# Designing a minibinder for an archaeal COQ10 START domain

The target is an archaeal Coenzyme Q-binding protein COQ10 START domain-containing protein.

Target sequence: MPTIERALTIAAPPDRVWSLASDLEREPEFWKGSKAVRTLGVQGPYVEREVTLAFQGRLQRERVLLEPPRRIRHELVEGPMRGSKTVELVPSEGGTEVRVVWDIRLRGLLKLGARMVSRHVGEGTQNALERIRDAAEGRPPSV

Starting binder: DDRADFLAAVFFDLYSFAAADHTGDPDELFERFLDEFAAQFGASEEVREFIRRVYRERRRRARR

Modelled complex:
């Protein structure tokens, strides 16, 4: 499955964007593929958690490494996806560039539709970045 | 038919993943996704109509 990558420049300071992007409890507000999140604990530098996916309520286990001030790495360890999702903030003249890279493999029936899943993960990532942008720039949520 | 049931199961797994992030007309998303699915998997008109019947039934139950 090819790497999935999206980026967006947000007209807000990097610390403002970081406070939104790194707030793991608010993930369902921005990432609609995540219906709910539950922190299981902290293991060294990792936040261990369970994500209830909007995808039929299936559970995704992940470890999240917060690398302040600019990088968040999700290790997808058990569930329909395995691999990683990385969110990186790069200060820029226009504010903050946010880059998201998914490097994942699918399990079960999803493997049969990898191209379709890849496309929709990309679209979902674009939408999440736009929601984070709207919040960071002070616009009310549209949904 | 086992093949139609299998393709429908694959379709609805993939569709539910896409639908979670959709804010527009759900029927419009469904039809667009079905067209994409049929192109990718070679789904016959018979399989397409089977998937539509299941979708309509699920939509009806969701409304009550």
């Amino acid at each position: 499955m090819p790497t999935i990558e999206r980026a967006l420049t947000i007209a807000a300071p990097p610390d403002r964007v970081w406070s939104l992007a790194s707030d793991l409890e608010r993930e369902p507000e921005f990432w609609k593929g995540s219906k709910a999140v539950r922190t299981l604990g902290v293991q060294g530098p990792y936040v261990e958690r369970e994500v209830t996916l909007a995808f039929q309520g299936r559970l995704q286990r992940e470890r999240v490494l917060l690398e302040p001030p600019r990088r968040i790495r999700h290790e997808l360890v058990e569930g329909p996806m395995r691999g990683s999702k990385t969110v990186e903030l790069v200060p820029s003249e226009g504010g903050t560039e946010v880059r998201v890279v998914w490097d994942i493999r699918l399990r079960g029936l999803l493997k049969l539709g990898a191209r379709m899943v890849s496309r929709h993960v990309g679209e979902g990532t674009q939408n999440a970045l736009e929601r984070i942008r709207d919040a960071a720039e002070g616009r009310p949520p549209s949904v | 038919d086992d093949r139609a049931d299998f393709l429908a199961a694959v379709f609805f797994d993939l569709y539910s993943f896409a639908a979670a992030d959709h804010t527009g007309d759900p029927d419009e998303l469904f039809e667009r996704f079905l067209d994409e699915f049929a192109a990718q998997f070679g789904a016959s008109e018979e399989v397409r109509e089977f998937i539509r019947r299941v979708y309509r039934e699920r939509r009806r139950r969701a409304r009550r």

None of these binders has been made or tested, so every structure and binding effect is a prediction.

## The target's loops and nearby helices

Step 1. Is predicted binding gained or reduced with Ala20Pro, in the binder's first helix?

Result: Gained. The starting binder has no reliable placement, whereas Pro20 rests against Ala54 in a target loop. Proline restricts the backbone and may help settle this end of the helix. This design becomes the template, the best so far, on which further edits are made.

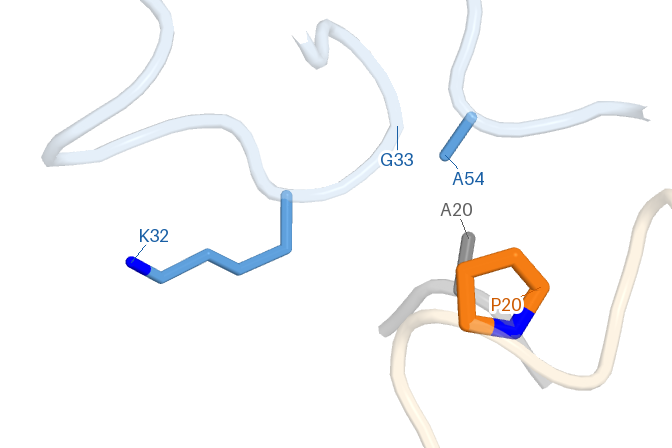
Ala20Pro near target Lys32, Gly33 and Ala54, with the old side chain gray, the new one orange and target residues blue. Each close-up shows one of several predicted models, with close polar atoms joined by dashes; the description keeps to bonds found in a majority of the models.

Step 2. Does Arg32Gln, in the binder's second helix, raise, lower or preserve predicted binding?

Result: It roughly preserves it. Neither side chain keeps a steady hold on the target. Elsewhere, binder Glu36 gains contact with target Met116, while binder Asp13 loses target Phe55 and Gln56. The template stays.

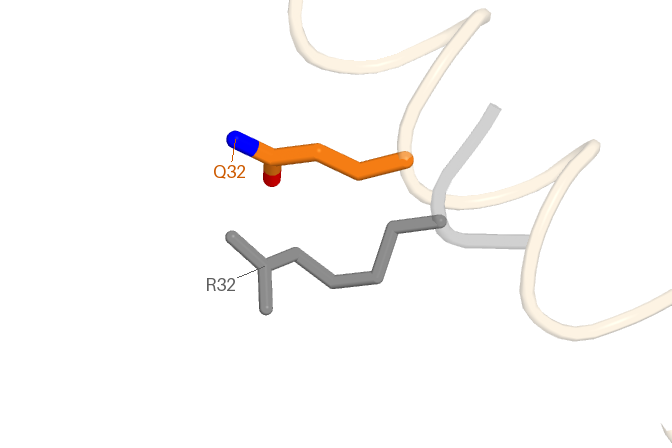
Arg32Gln, with no target residue near enough to draw.

Step 3. What is the expected affinity change for Asp13Thr, in the first helix?

Result: An increase. Asp13 lies against target Phe55 and Leu109 and hydrogen-bonds to Gln56. Threonine gives up that bond, keeps both nonpolar neighbors and adds Leu110, while binder Glu36 reaches target Met116. A small, uncharged side chain probably suits this greasy patch better than a carboxylate. Thr13 joins the template.

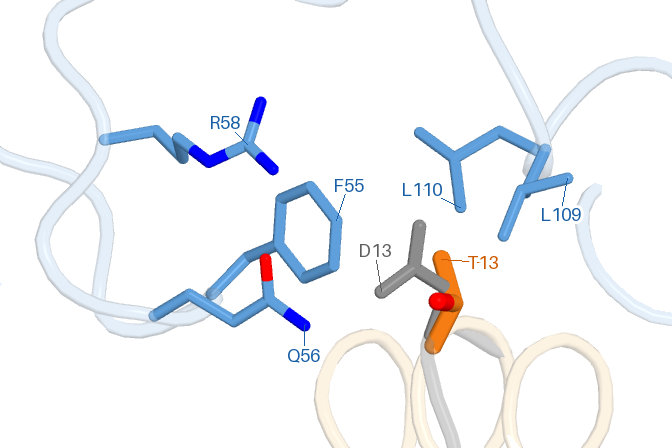
Asp13Thr with target Phe55, Gln56, Arg58, Leu109 and Leu110.

Step 4. Is Thr13Phe, at the same site, predicted to be beneficial, detrimental or neutral?

Result: Detrimental. The ring keeps threonine's partners and adds target Gln56 and Arg58. Binder Phe17 and Arg32 also gain contacts, but binder Asp21, Phe33 and Gln40 lose theirs with target Asn127, His120 and Met116, respectively. The extra bulk may disturb the fit farther away. Thr13 stays.

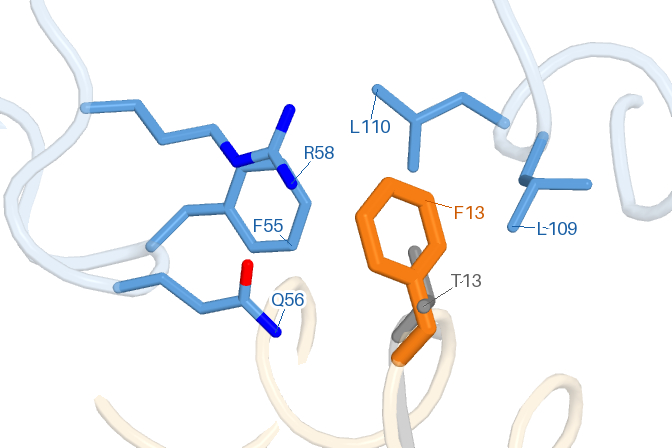
Thr13Phe with target Phe55, Gln56, Arg58, Leu109 and Leu110.

Step 5. What's the predicted verdict on Asp21Phe, at the end of the first helix?

Result: Favorable, with improved binding. Aspartate touches target Lys32, hydrogen-bonds to Asn127 and forms a salt bridge with Arg131. Phenylalanine instead lies against target Gly33, His120 and Gly124, with a backbone hydrogen bond to Asn127. Glycines leave room for a ring, and covering that surface may outweigh the lost charge pair. Phe21 enters the template.

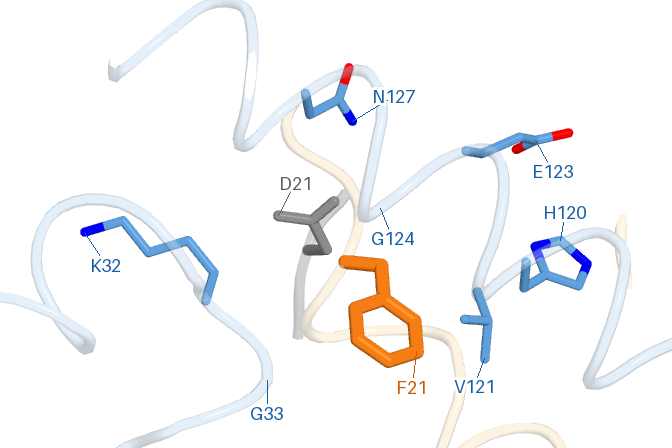
Asp21Phe with target Lys32, Gly33, His120, Gly124 and Asn127, among others.

## The faces of the binder's two helices

Step 6. Is predicted binding gained or reduced with Val10Phe + Leu14His + Phe33Asn + Phe41Asn, spanning both helices?

Result: Greatly reduced, and the binder can no longer be placed reliably. In the template, Val10 meets target Leu112, Leu14 meets Leu110 and Gly113, and Phe33 meets Met116 and His120. Binder Phe41 grazes target Leu112, Gly113 and Met116. Making this nonpolar face more polar and bulkier at position 10 plausibly spoils the fit, but no single edit can be blamed. All are dropped.

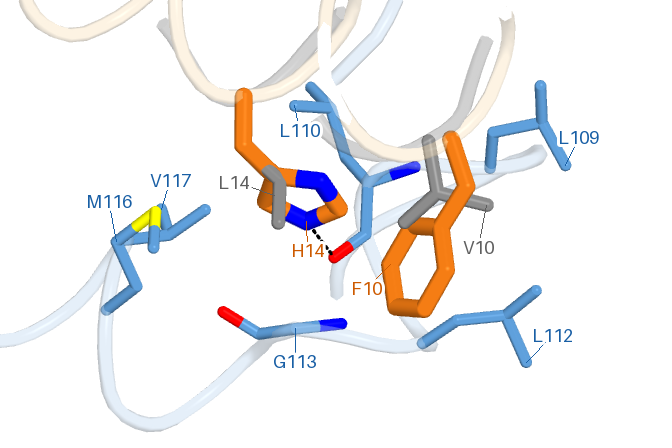
Leu14His and Val10Phe with target Leu109, Leu110, Leu112, Gly113, Met116 and Val117.

Step 7. Does Phe6Leu + Val10Leu + Ala18Gln + Glu36Leu, again across both helices, raise, lower or preserve predicted binding?

Result: It lowers it sharply, leaving no dependable model of the complex. In the template, Phe6 and Val10 both touch target Leu112, and Ala18 touches His120. Binder Glu36 rests on target Met116 and forms a salt bridge with Arg119, which leucine cannot do. Altered shape and lost charge may both matter. The template stays.

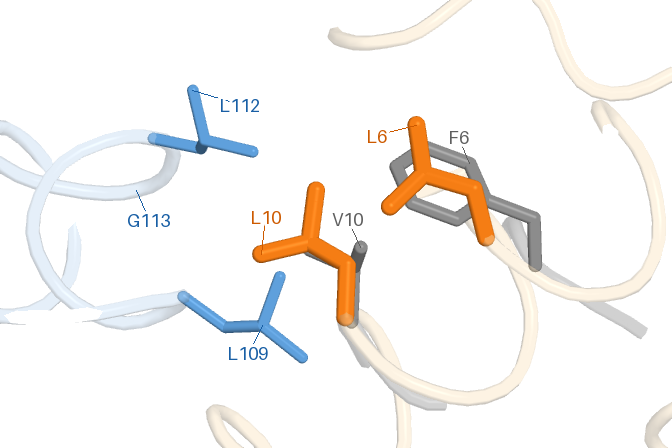
Val10Leu and Phe6Leu with target Leu109, Leu112 and Gly113.

Step 8. What is the expected affinity change for Arg32Ser, in the second helix?

Result: None to speak of. Serine, like the arginine it replaces, has no lasting target contact, so shortening the side chain apparently costs little. Arg32 stays.

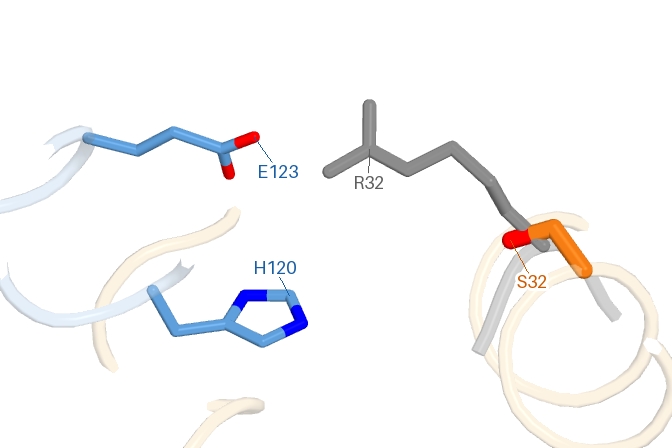
Arg32Ser with target His120 and Glu123.

Step 9. Is Phe6Tyr + Thr13Asp + Arg32Val + Phe41Arg, spread over both helices, predicted to be beneficial, detrimental or neutral?

Result: Strongly detrimental, with the binder's position now uncertain. Thr13Asp reverses step 3, returning a charge to the site beside target Phe55, Leu109 and Leu110. The edits at 6 and 41 add polarity where the template meets target Leu112, while Arg32 has no steady contact to lose. Their separate effects are unknown, and none is kept.

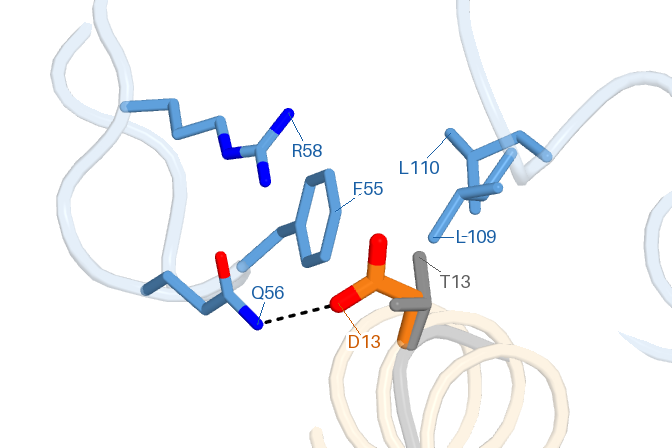
Thr13Asp with target Phe55, Gln56, Arg58, Leu109 and Leu110.

Step 10. What's the predicted verdict on Phe41Tyr, in the second helix?

Result: Unfavorable, with much weaker binding. Phenylalanine only brushes target Leu112, Gly113 and Met116. Tyrosine presses against the first two and hydrogen-bonds to the backbone of target Leu109 and Gly113, and the binder shifts. Binder Phe6, Tyr15 and Phe17 find new partners, but Val10 loses target Leu112 and Thr13 loses Phe55 and Leu109. Satisfying the hydroxyl may come at the expense of the original packing. Phe41 stays.

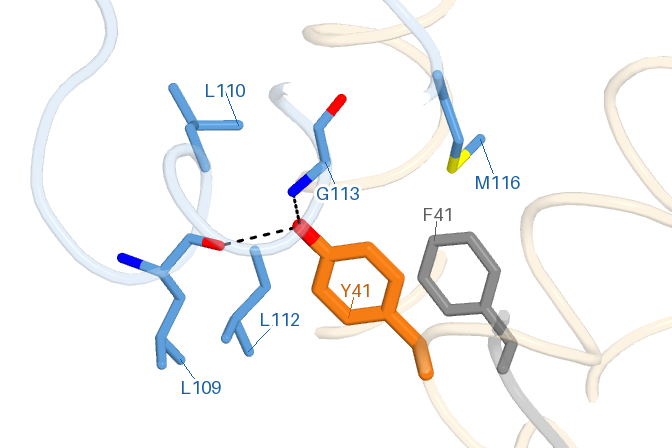
Phe41Tyr with target Leu109, Leu110, Leu112, Gly113 and Met116.

Step 11. Is predicted binding gained or reduced with Ala18Tyr, in the first helix?

Result: Greatly reduced. Both side chains touch target His120, so the contacts do not explain the drop. There may be room here only for something small. Ala18 stays.

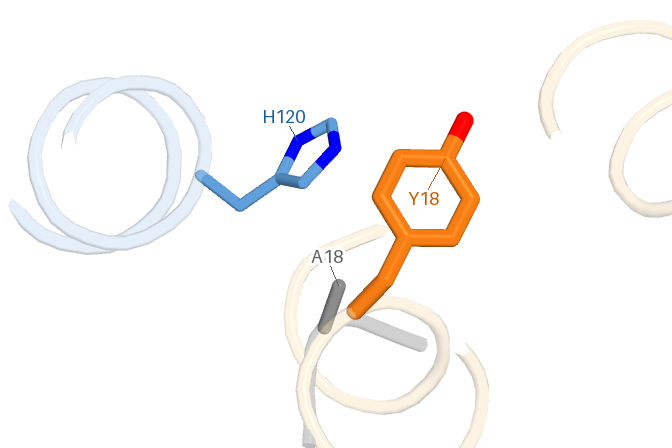
Ala18Tyr with target His120.

Step 12. Does Arg32Lys, in the second helix, raise, lower or preserve predicted binding?

Result: It essentially preserves it. Lysine keeps the positive charge but, like arginine, finds no steady target partner. Together with glutamine and serine, this suggests a tolerant position. The template is unchanged.

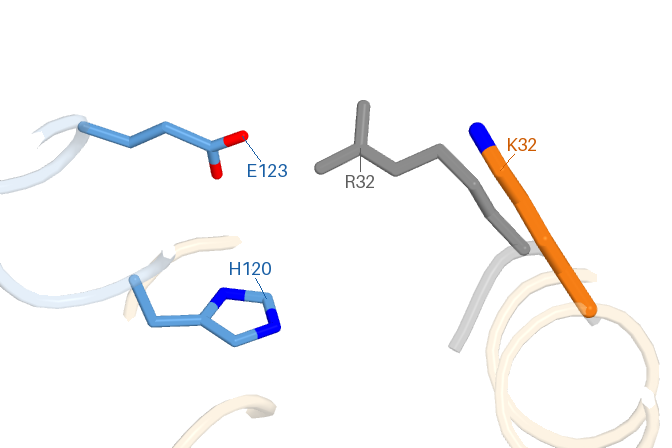
Arg32Lys with target His120 and Glu123.

Step 13. What is the expected affinity change for Phe6Gln, early in the first helix?

Result: A large decrease. Phenylalanine sits against target Leu112, whereas glutamine merely skims Leu109, and the binder moves. Binder Tyr15 and Phe17 pick up contacts, but Val10 and Thr13 lose the same ones as in step 10. The nonpolar ring probably helps anchor this end of the helix. Phe6 stays.

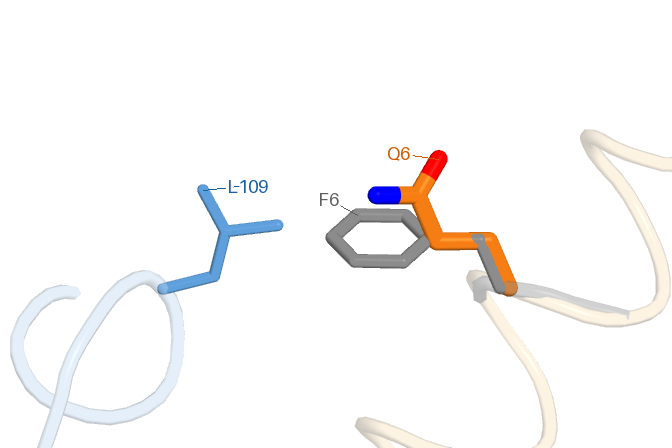
Phe6Gln with target Leu109, the old binder overlaid on the new pose.

## The rim of the interface

Step 14. Is Ala4Glu + Leu7Ala + Ser16Asp + Phe33Met, across both helices, predicted to be beneficial, detrimental or neutral?

Result: Beneficial. Positions 4 and 7 have no steady target contact before or after. Asp16 keeps serine's contact with target Phe55 and hydrogen bond to Gln56, and now also nestles against Gln56. Met33 meets target Met116 and His120, as phenylalanine does. Binder Leu14 gains target Met116 while binder Gln40 loses it. These modest differences do not single out a cause. All four edits enter the template.

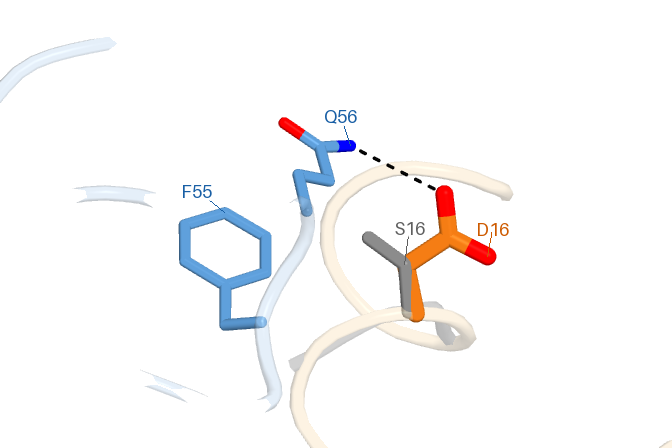
Ser16Asp with target Phe55 and Gln56.

Step 15. What's the predicted verdict on Phe41Leu, in the second helix?

Result: Neutral, with binding about unchanged. Phenylalanine lightly touches target Leu112, Gly113 and Met116, and leucine only Leu112. A nonpolar side chain seems sufficient here, with no need for a ring. The template keeps Phe41.

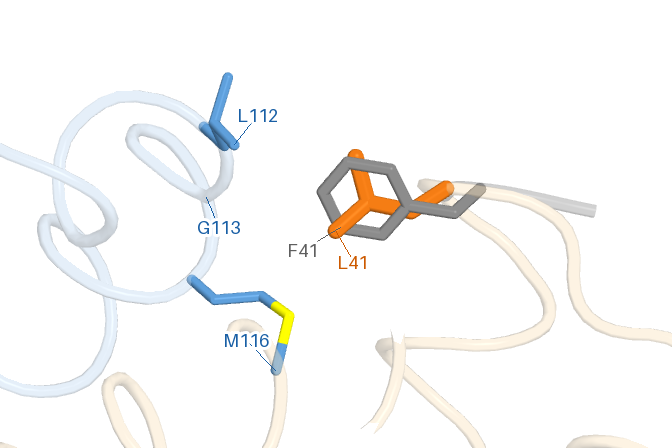
Phe41Leu with target Leu112, Gly113 and Met116.

Step 16. Is predicted binding gained or reduced with Phe21Ser + Thr23Arg + Gln40Asp + Phe41Leu, in the helices and their connecting loop?

Result: Gained. Ser21 gives up the ring's packing but retains the backbone hydrogen bond to target Asn127. In the loop, Thr23 touches only target Val143. Arg23 lies along target Asn127, forms a salt bridge with Glu130 and hydrogen-bonds to Ser142 and the Val143 backbone, though it approaches the like-charged Arg131.

Binder Gln40 only grazes the target, whereas Asp40 forms salt bridges with target Arg115 and Arg119. Leu41 settles against target Leu112. Since Phe41Leu alone is neutral, the new charge pairs are a plausible source of the gain, but neither is tested separately. All four edits are kept.

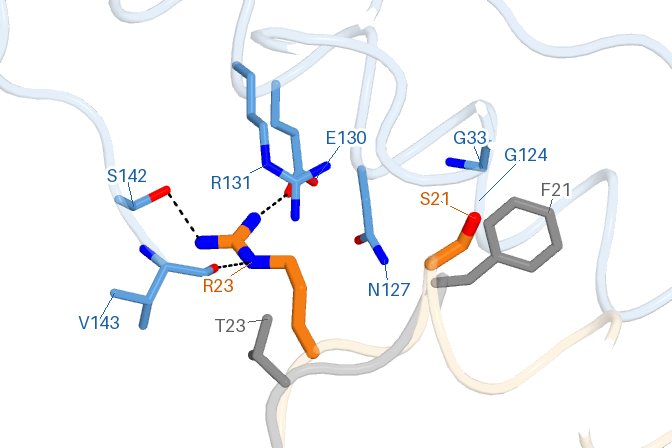
Phe21Ser and Thr23Arg with target Gly33, Gly124, Asn127, Glu130, Arg131, Ser142 and Val143.

## What this target wants

The step 16 design is the best overall, with a confidently modeled interface and far better predicted binding than the start.

Final binder: DDREDFAAAVFFTLYDFAAPSHRGDPDELFERMLDEFAADLGASEEVREFIRRVYRERRRRARR

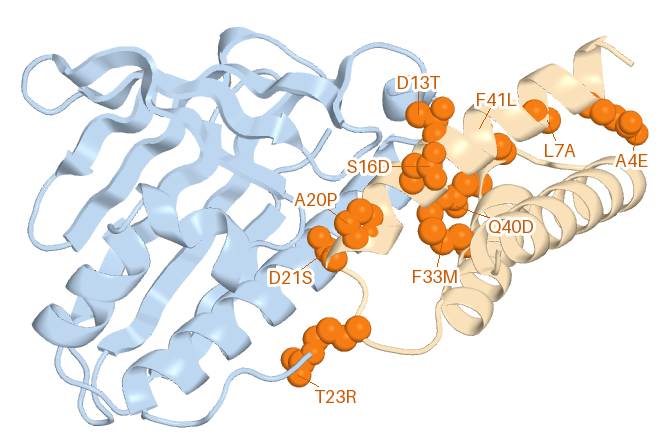
The final complex, with the target pale blue, the binder pale orange and side chains that differ from the start as orange spheres.

The predictions favor a largely nonpolar binder face. Phe6, Val10, Leu14 and Phe17 on the first helix, with Met33, Phe37 and Leu41 on the second, cover target Phe55, Leu109, Leu110, Leu112, Met116, Val117, His120 and Val121. They also favor small, uncharged threonine at binder position 13, alanine at 18 and proline at 20. Position 41 accepts phenylalanine or leucine.

Around that core, the best model has complementary polar groups, though their individual contributions are unresolved. Binder Glu36 and Asp40 face the target's Arg115 and Arg119 patch, Arg23 pairs with target Glu130, Asp16 bonds to target Gln56, and Ser21 has a backbone hydrogen bond to target Asn127. Binder position 32 tolerates several polar side chains, even though Arg32 pairs with target Glu123 in the final model.

The predictions disfavor glutamine at binder position 6, aspartate or phenylalanine at 13, and tyrosine at 18 or 41. They also warn against adding a local contact at the cost of the packing that holds both helices in place.